Client: The target is the ribonuclease P protein component from Lewinellaceae: MSQRHFSTERLKSRRSIGQLFGPDGRSVAAYPLRVLYRREAGGEMPFGVRAAFVVPKKRFKSAVRRNLLKRRMLEAYRLNKAVFAGTQERCTTEQLQCHLLFMYTGKEAMPYAAIERKMRKLLVQLDGILSQG

The starting antibody Fv is: VH: EVQLVESGGGLVQPGRSLRLSCTTSGFTDDLSPDSWFRQAPGKGLEWVGFIRNFEDFVTAEYAAFVKGRFTISRDDSRSIAYLQMTSLKPEDTAVYYCSRRESSTKPRDYWGQGTLVTVSS VL: DILMTQTPLSLSVTPGQPASISCKSSQSFLSSYVNPILYWYLQKPGQSPQLLIYEISNRASGVPERFSGSGSGTDFTLKIRRVEAEDVGVYYCMQSLDNPLTFGQGTKVEIK

Structure prediction before any mutation:
Amino acid sequence: MSQRHFSTERLKSRRSIGQLFGPDGRSVAAYPLRVLYRREAGGEMPFGVRAAFVVPKKRFKSAVRRNLLKRRMLEAYRLNKAVFAGTQERCTTEQLQCHLLFMYTGKEAMPYAAIERKMRKLLVQLDGILSQG
Amino acid sequence: EVQLVESGGGLVQPGRSLRLSCTTSGFTDDLSPDSWFRQAPGKGLEWVGFIRNFEDFVTAEYAAFVKGRFTISRDDSRSIAYLQMTSLKPEDTAVYYCSRRESSTKPRDYWGQGTLVTVSS
Amino acid sequence: DILMTQTPLSLSVTPGQPASISCKSSQSFLSSYVNPILYWYLQKPGQSPQLLIYEISNRASGVPERFSGSGSGTDFTLKIRRVEAEDVGVYYCMQSLDNPLTFGQGTKVEIK
Repeated sequence: MSQRHFSTERLKSRRSIGQLFGPDGRSVAAYPLRVLYRREAGGEMPFGVRAAFVVPKKRFKSAVRRNLLKRRMLEAYRLNKAVFAGTQERCTTEQLQCHLLFMYTGKEAMPYAAIERKMRKLLVQLDGILSQG
Repeated sequence: EVQLVESGGGLVQPGRSLRLSCTTSGFTDDLSPDSWFRQAPGKGLEWVGFIRNFEDFVTAEYAAFVKGRFTISRDDSRSIAYLQMTSLKPEDTAVYYCSRRESSTKPRDYWGQGTLVTVSS
Repeated sequence: DILMTQTPLSLSVTPGQPASISCKSSQSFLSSYVNPILYWYLQKPGQSPQLLIYEISNRASGVPERFSGSGSGTDFTLKIRRVEAEDVGVYYCMQSLDNPLTFGQGTKVEIK
């Protein structure tokens, strides 16, 4: 799997993001990260995994700091998304969309290495959940 | 330990307003949806609505029968969810429950004990 | 709105015997969503509802193995392999496939 993050791998739809916050939205956490996830049949081509990354304004008032954390999460995801190959294969084969919203829930900005370690842990866990069931 | 306690129920005349409170304790997950359900005496369970929020992302939905009359809100600083009811009708008479579902891989529901609202002349 | 229809509405069971409750939806649950789409709740006498089964067939934490859920499409079933006295109460199915969330009418389970 390429380490590039293509535009088709970004979750941009307000409707899809809103559905992640619906009553049936599920999440997993590995502090300082949390991810909401949802799998659905069909949707916009190409099928596969789409991800978005957010940092709360209440905890981080500086836009520069929020963008730094978003960039760290995105980079950690991009470099480690190969762990997700099972889920990507299933989505392609069964014509599914898997929507992920990564949230920074830490109280302070953590260094890249810490974020990457936890991102990888989340991706392994999510692949176990989403490649099956 | 996790607890939810509803309060604010009582007897109220038709057309009046009432605000129910759901005080939560022991929760650390601010992403859990806060839901309200009701159960008329001797009847089944009925969904009223929910709210779920994270910063700029807020979702609230309501059952058709209460849309426009009831509003769900949260005060995160006090760990309280509210059900604001207006234009109350006799058919709104019920025990009202608040409920919180943890957004984890193995979901858990927590329910309060309920608070009775009686709408009668 | 998705209508959820439970049968039977009342069930009287000899202790140790099996019980089975049906829940039918007015719309099909054919998609393979990861998110919970069908739940079973138990409301014991004088208590708040408690979650028994999530995502059709998964037992919630602390729920005995005698409870099992199954089904697909529009037809769902809750089974109690051997009913015990503590299992009395009203059982509800609930769907979360689409808003509004809706419950079945409830099935009252009693001991003979």

Consultant: All structures and binding outcomes here are predictions, with no affinity measurements behind them.

Client: Numbering each chain sequentially, what does heavy-chain D29A/S104T with light-chain V34W do?

Consultant: It ranks lower than the starting design. Originally, heavy-chain D29 forms a salt bridge with target R34, heavy-chain S104 grazes the target, and light-chain V34 rests against target R39. Alanine cannot keep that bridge, but the candidate has no reliable pose, so the cause is uncertain.

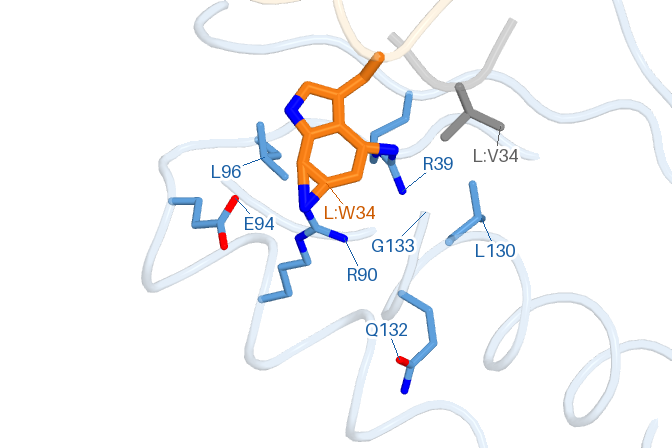
Light-chain V34W near target R39, E94 and L96, with the old side chain gray, the new one orange and target residues blue. Throughout, dashed lines are the polar contacts of just the one model drawn; only those that persist from model to model count as bonds in the text.

Client: And heavy-chain F50R/F54L?

Consultant: Computed binding goes down sharply. In the parent, F50 covers target G22 and P23, while F54 meets target P56 and M103. Losing aromatic packing may be responsible, though the candidate cannot be placed with confidence.

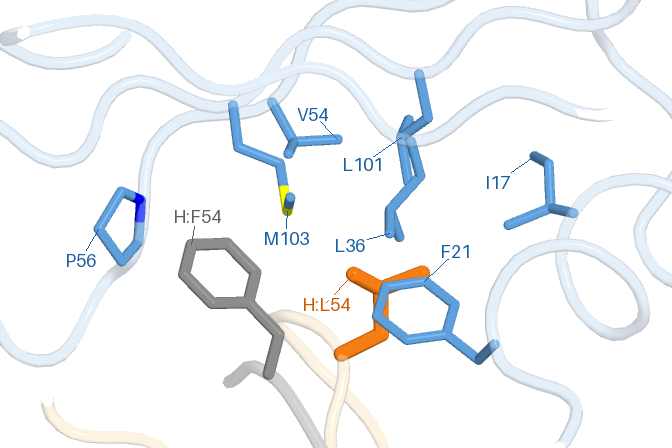
Heavy-chain F54L, overlaid on the parent's pose, near target F21, P56 and M103.

Client: What about heavy-chain R52N with light-chain Y33K?

Consultant: It is strongly favored and becomes the parent. Heavy-chain N52 stays against target F21 and hydrogen-bonds to its backbone, replacing arginine's bonds to target G22 and G25. Light-chain K33 bonds through its backbone to target R39, which tyrosine only brushed. Heavy-chain R101 also gains a bond to target P23's backbone. Neither swap can take sole credit.

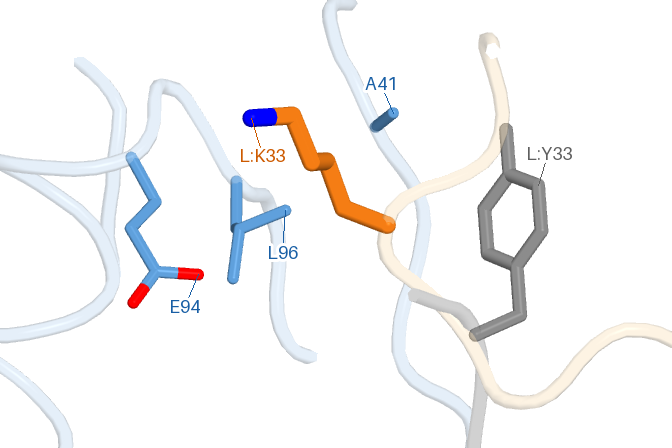
Light-chain Y33K near target A41, E94 and L96, with the old binder overlaid on the new pose.

Client: Heavy-chain F57L?

Consultant: That ranks far lower. Phenylalanine spans target I17, F21 and V54, whereas leucine retains only V54. This hydrophobic patch apparently needs the ring's reach.

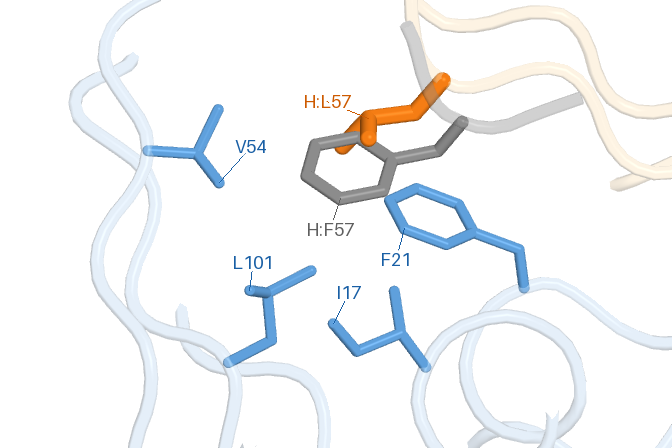
Heavy-chain F57L beside target I17, F21 and V54.

Client: How does heavy-chain N52Y fare?

Consultant: The calculation strongly disfavors it. No dependable pose emerges, but tyrosine may fit poorly where asparagine bonds to target F21's backbone.

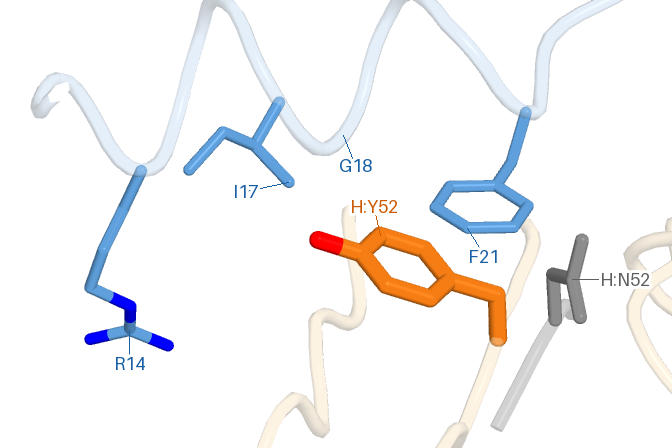
Heavy-chain N52Y near target I17, G18 and F21.

Client: Heavy-chain S103K with light-chain S31R/S96P?

Consultant: The predicted effect is strongly negative. Heavy-chain S103 bonds to target S27, and lysine adds backbone partners at target F21, G22 and G25. However, light-chain S96P trades a hydrogen bond to target D24 for packing against P23. Light-chain position 31 makes no lasting contact either way. This candidate alone cannot assign blame.

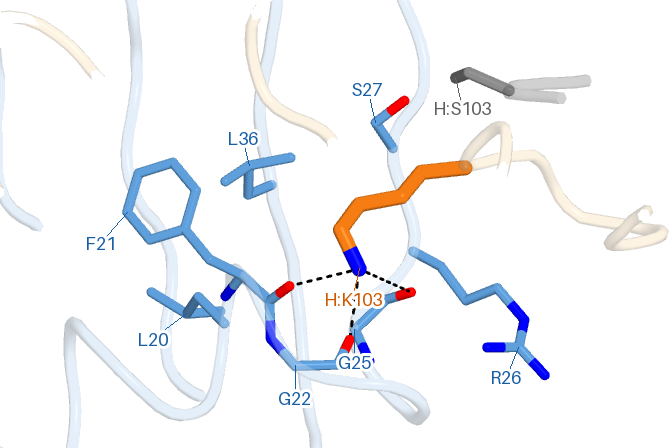
Heavy-chain S103K among target F21, G22, G25 and S27.

Client: What happens with light-chain Y39T/E55Q?

Consultant: Computed binding drops steeply. Y39's hydrogen bond to target D24 disappears, as does E55's salt bridge with target R26. Threonine is probably too short, and glutamine lacks the complementary charge.

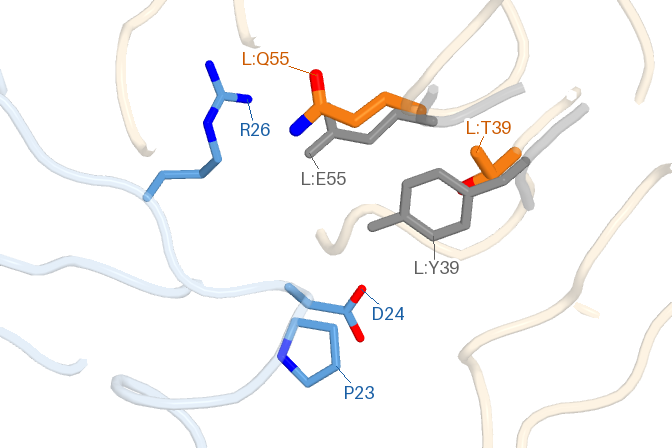
Light-chain Y39T/E55Q beside target P23, D24 and R26.

Client: And heavy-chain P33H/F50N/F54I?

Consultant: It ranks much lower. Histidine gains a bond to target F21's backbone while heavy-chain N52 loses its own. N50 gives up the packing against target G22 and P23, and I54 exchanges target P56 for V54. The new contacts seem insufficient compensation.

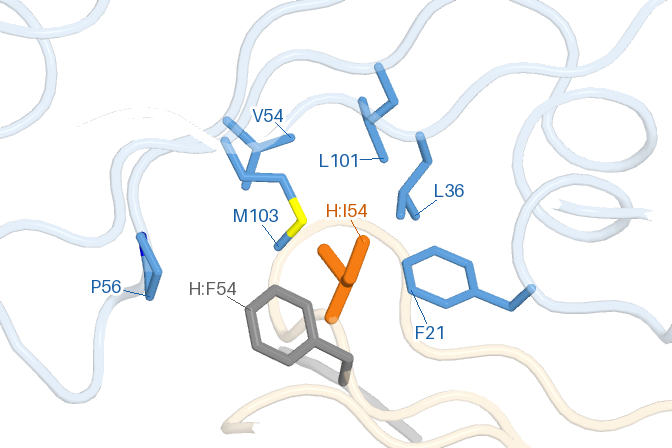
Heavy-chain F54I near target F21, V54, P56 and M103.

Client: Heavy-chain L31I with light-chain Y54E?

Consultant: The ranking is essentially unchanged, so the parent stays. Heavy-chain I31 keeps target R34 and trades M103 for L36. Light-chain E54 replaces packing against target R26 with a salt bridge, but heavy-chain R101 now sits near that like charge and loses its bond to target P23. Gains and losses may cancel.

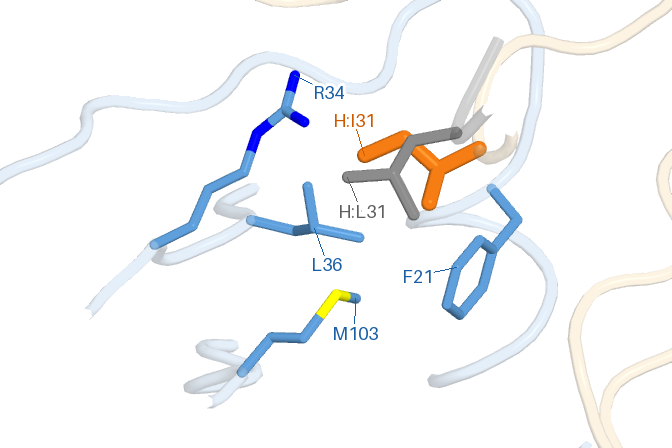
Heavy-chain L31I beside target R34, L36 and M103.

Client: What about heavy-chain E55Q/R101L/S103F?

Consultant: It is heavily disfavored. Q55 bonds to the target backbone at V55 instead of K57 and K58, and L101 loses the bond to target P23. F103 leans on target G25 and holds S27 through its own backbone. Lost polar contacts plausibly contribute.

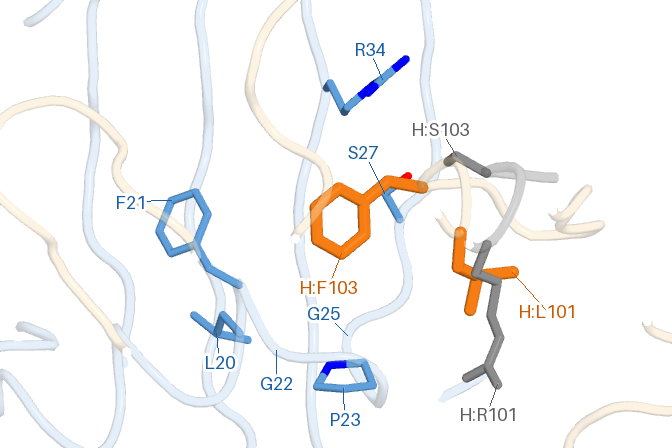
Heavy-chain R101L/S103F near target P23, G25 and S27.

Client: Heavy-chain D56Y with light-chain K33E/I37H?

Consultant: Computed binding goes far down. Heavy-chain D56's salt bridge with target K57 vanishes, along with light-chain K33's backbone bond to target R39. Light-chain H37 bonds to target D24 and R38, where isoleucine had no stable contact, but apparently cannot compensate.

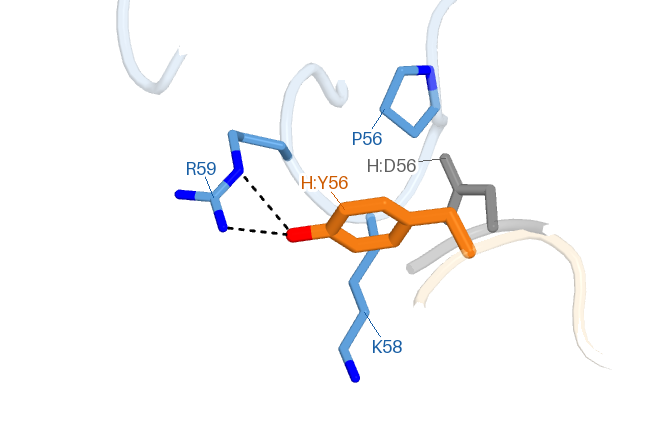
Heavy-chain D56Y near target P56, K58 and R59, with the old binder overlaid on the new pose.

Client: And heavy-chain S103K alone?

Consultant: It ranks far higher and becomes the parent. Serine bonded just to target S27. Lysine holds S27 through its backbone, lies against target F21 and R26, and bonds to the target backbone at L20, G22 and G25. Its long, positive side chain probably suits that cluster of carbonyl oxygens. This implicates light-chain S31R/S96P in the earlier drop.

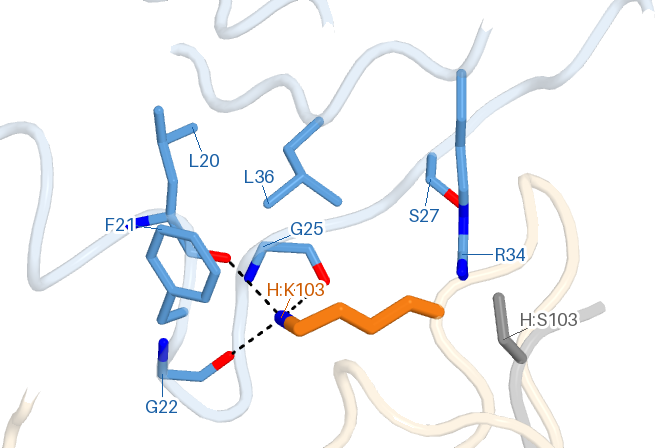
Heavy-chain S103K among target L20, F21, G22, G25 and S27.

Client: Heavy-chain S104G with light-chain V34G?

Consultant: The predicted effect is negative. Light-chain G34 loses valine's packing against target L96. Heavy-chain position 104 remains peripheral, but neighboring K103 loses a backbone bond to target S27. Glycines may also loosen both loops.

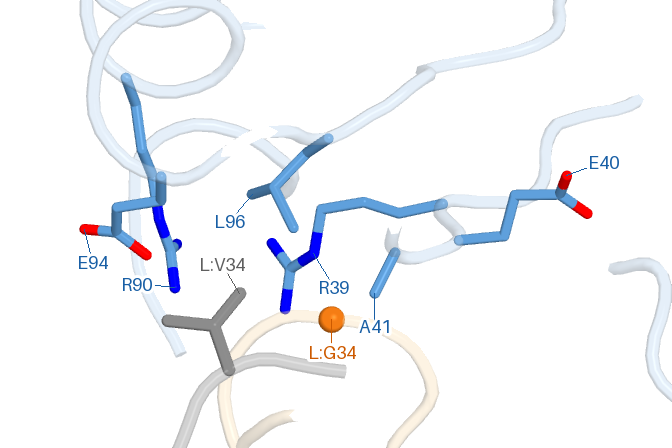
Light-chain V34G near target R39, A41 and L96.

Client: How about heavy-chain P33N/K103L/T105D?

Consultant: It ranks far lower. L103 still touches target F21 but cannot make lysine's side-chain hydrogen bonds, a likely cost. N33 replaces packing with a bond to target G22, and D105 loses target Y37 while gaining a backbone bond to R26. Light-chain Y39 and S96 also release target D24.

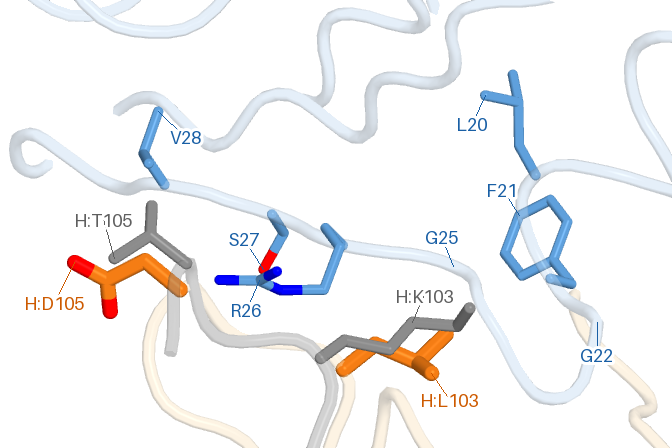
Heavy-chain K103L/T105D beside target F21, R26, S27 and V28.

Client: Light-chain I37P/D98N/P100R?

Consultant: Computed binding goes up, making this the parent. Previously unengaged, position 98 now hydrogen-bonds to target R15, while neighboring N99 engages target G18 and Q19. P37 largely gives up isoleucine's packing against target D24, and position 100 still has no consistent partner. The loop may settle differently, though no swap is isolated.

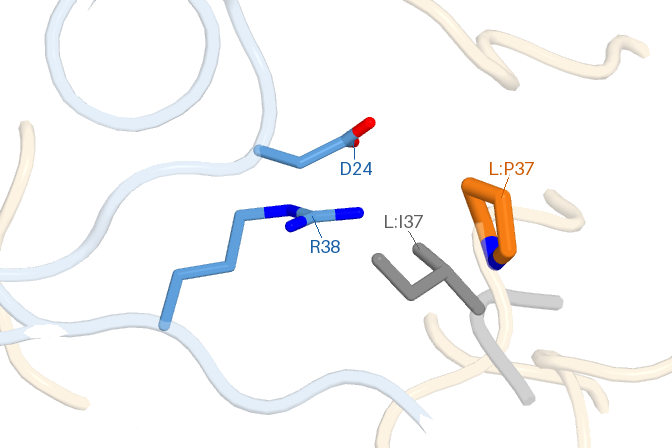
Light-chain I37P near target D24 and R38.

Client: What does heavy-chain T105I do?

Consultant: The predicted effect is about neutral, and the parent stays. Threonine only skims the target, whereas isoleucine packs against target V28 and I129 and bonds through its backbone to R26. Light-chain N98 loses its bond to target R15, possibly offsetting that.

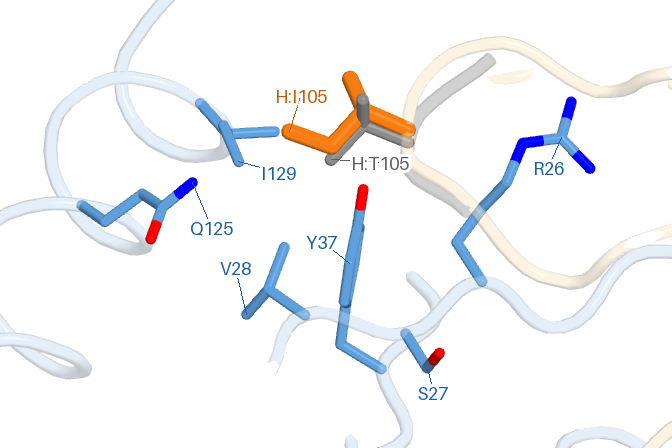
Heavy-chain T105I beside target R26, V28 and I129.

Client: And heavy-chain D29Y/F54E/K103G?

Consultant: The calculation strongly disfavors it. G103 loses lysine's whole network. Y29 bonds to target S27 but forfeits the salt bridge with target R34. E54 still meets target F21 and M103, putting a charge against hydrophobic side chains. Each could hurt.

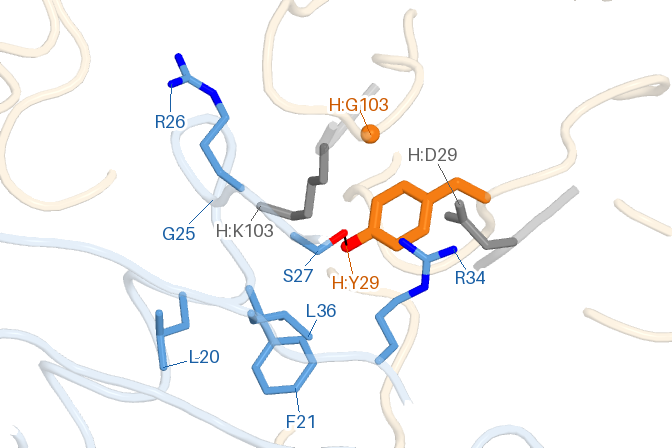
Heavy-chain D29Y/K103G near target F21, S27 and R34.

Client: Which design comes out best overall?

Consultant: The one carrying heavy-chain R52N/S103K and light-chain Y33K/I37P/D98N/P100R. It ranks far higher than the start, with a confidently predicted interface: VH: EVQLVESGGGLVQPGRSLRLSCTTSGFTDDLSPDSWFRQAPGKGLEWVGFINNFEDFVTAEYAAFVKGRFTISRDDSRSIAYLQMTSLKPEDTAVYYCSRREKSTKPRDYWGQGTLVTVSS VL: DILMTQTPLSLSVTPGQPASISCKSSQSFLSSKVNPPLYWYLQKPGQSPQLLIYEISNRASGVPERFSGSGSGTDFTLKIRRVEAEDVGVYYCMQSLNNRLTFGQGTKVEIK

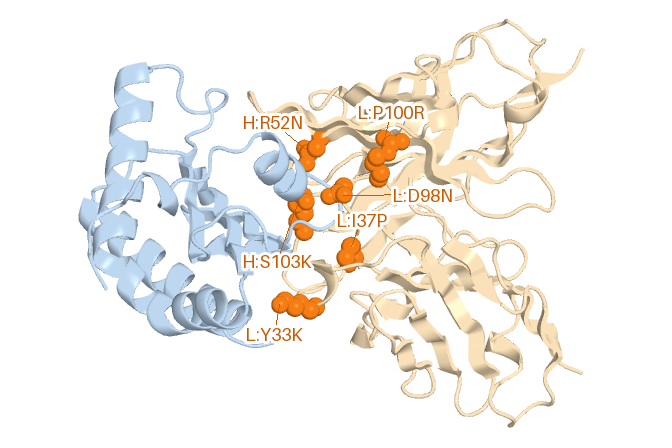
The final complex, with the target pale blue, the binder pale orange and side chains differing from the start as orange spheres.

Client: So what does this target want from a binder?

Consultant: The predictions favor hydrogen-bond donors facing the target backbone from L20 to G25. Heavy-chain K103 is the clearest case, joined by a compact N52 and by R101. Around them, they favor aromatic packing: heavy-chain F57 against target I17, F21 and V54, and probably heavy-chain F50 and F54, which change only in combinations.

With the same caution, they favor keeping acids at heavy-chain D29, heavy-chain D56 and light-chain E55, opposite target R34, K57 and R26 respectively, and the hydroxyls of light-chain Y39 and S96 at target D24.

Avoid shrinking those aromatics, putting tyrosine at heavy-chain 52, or sacrificing established polar pairs for new contacts, since added contacts alone do not reliably raise computed binding.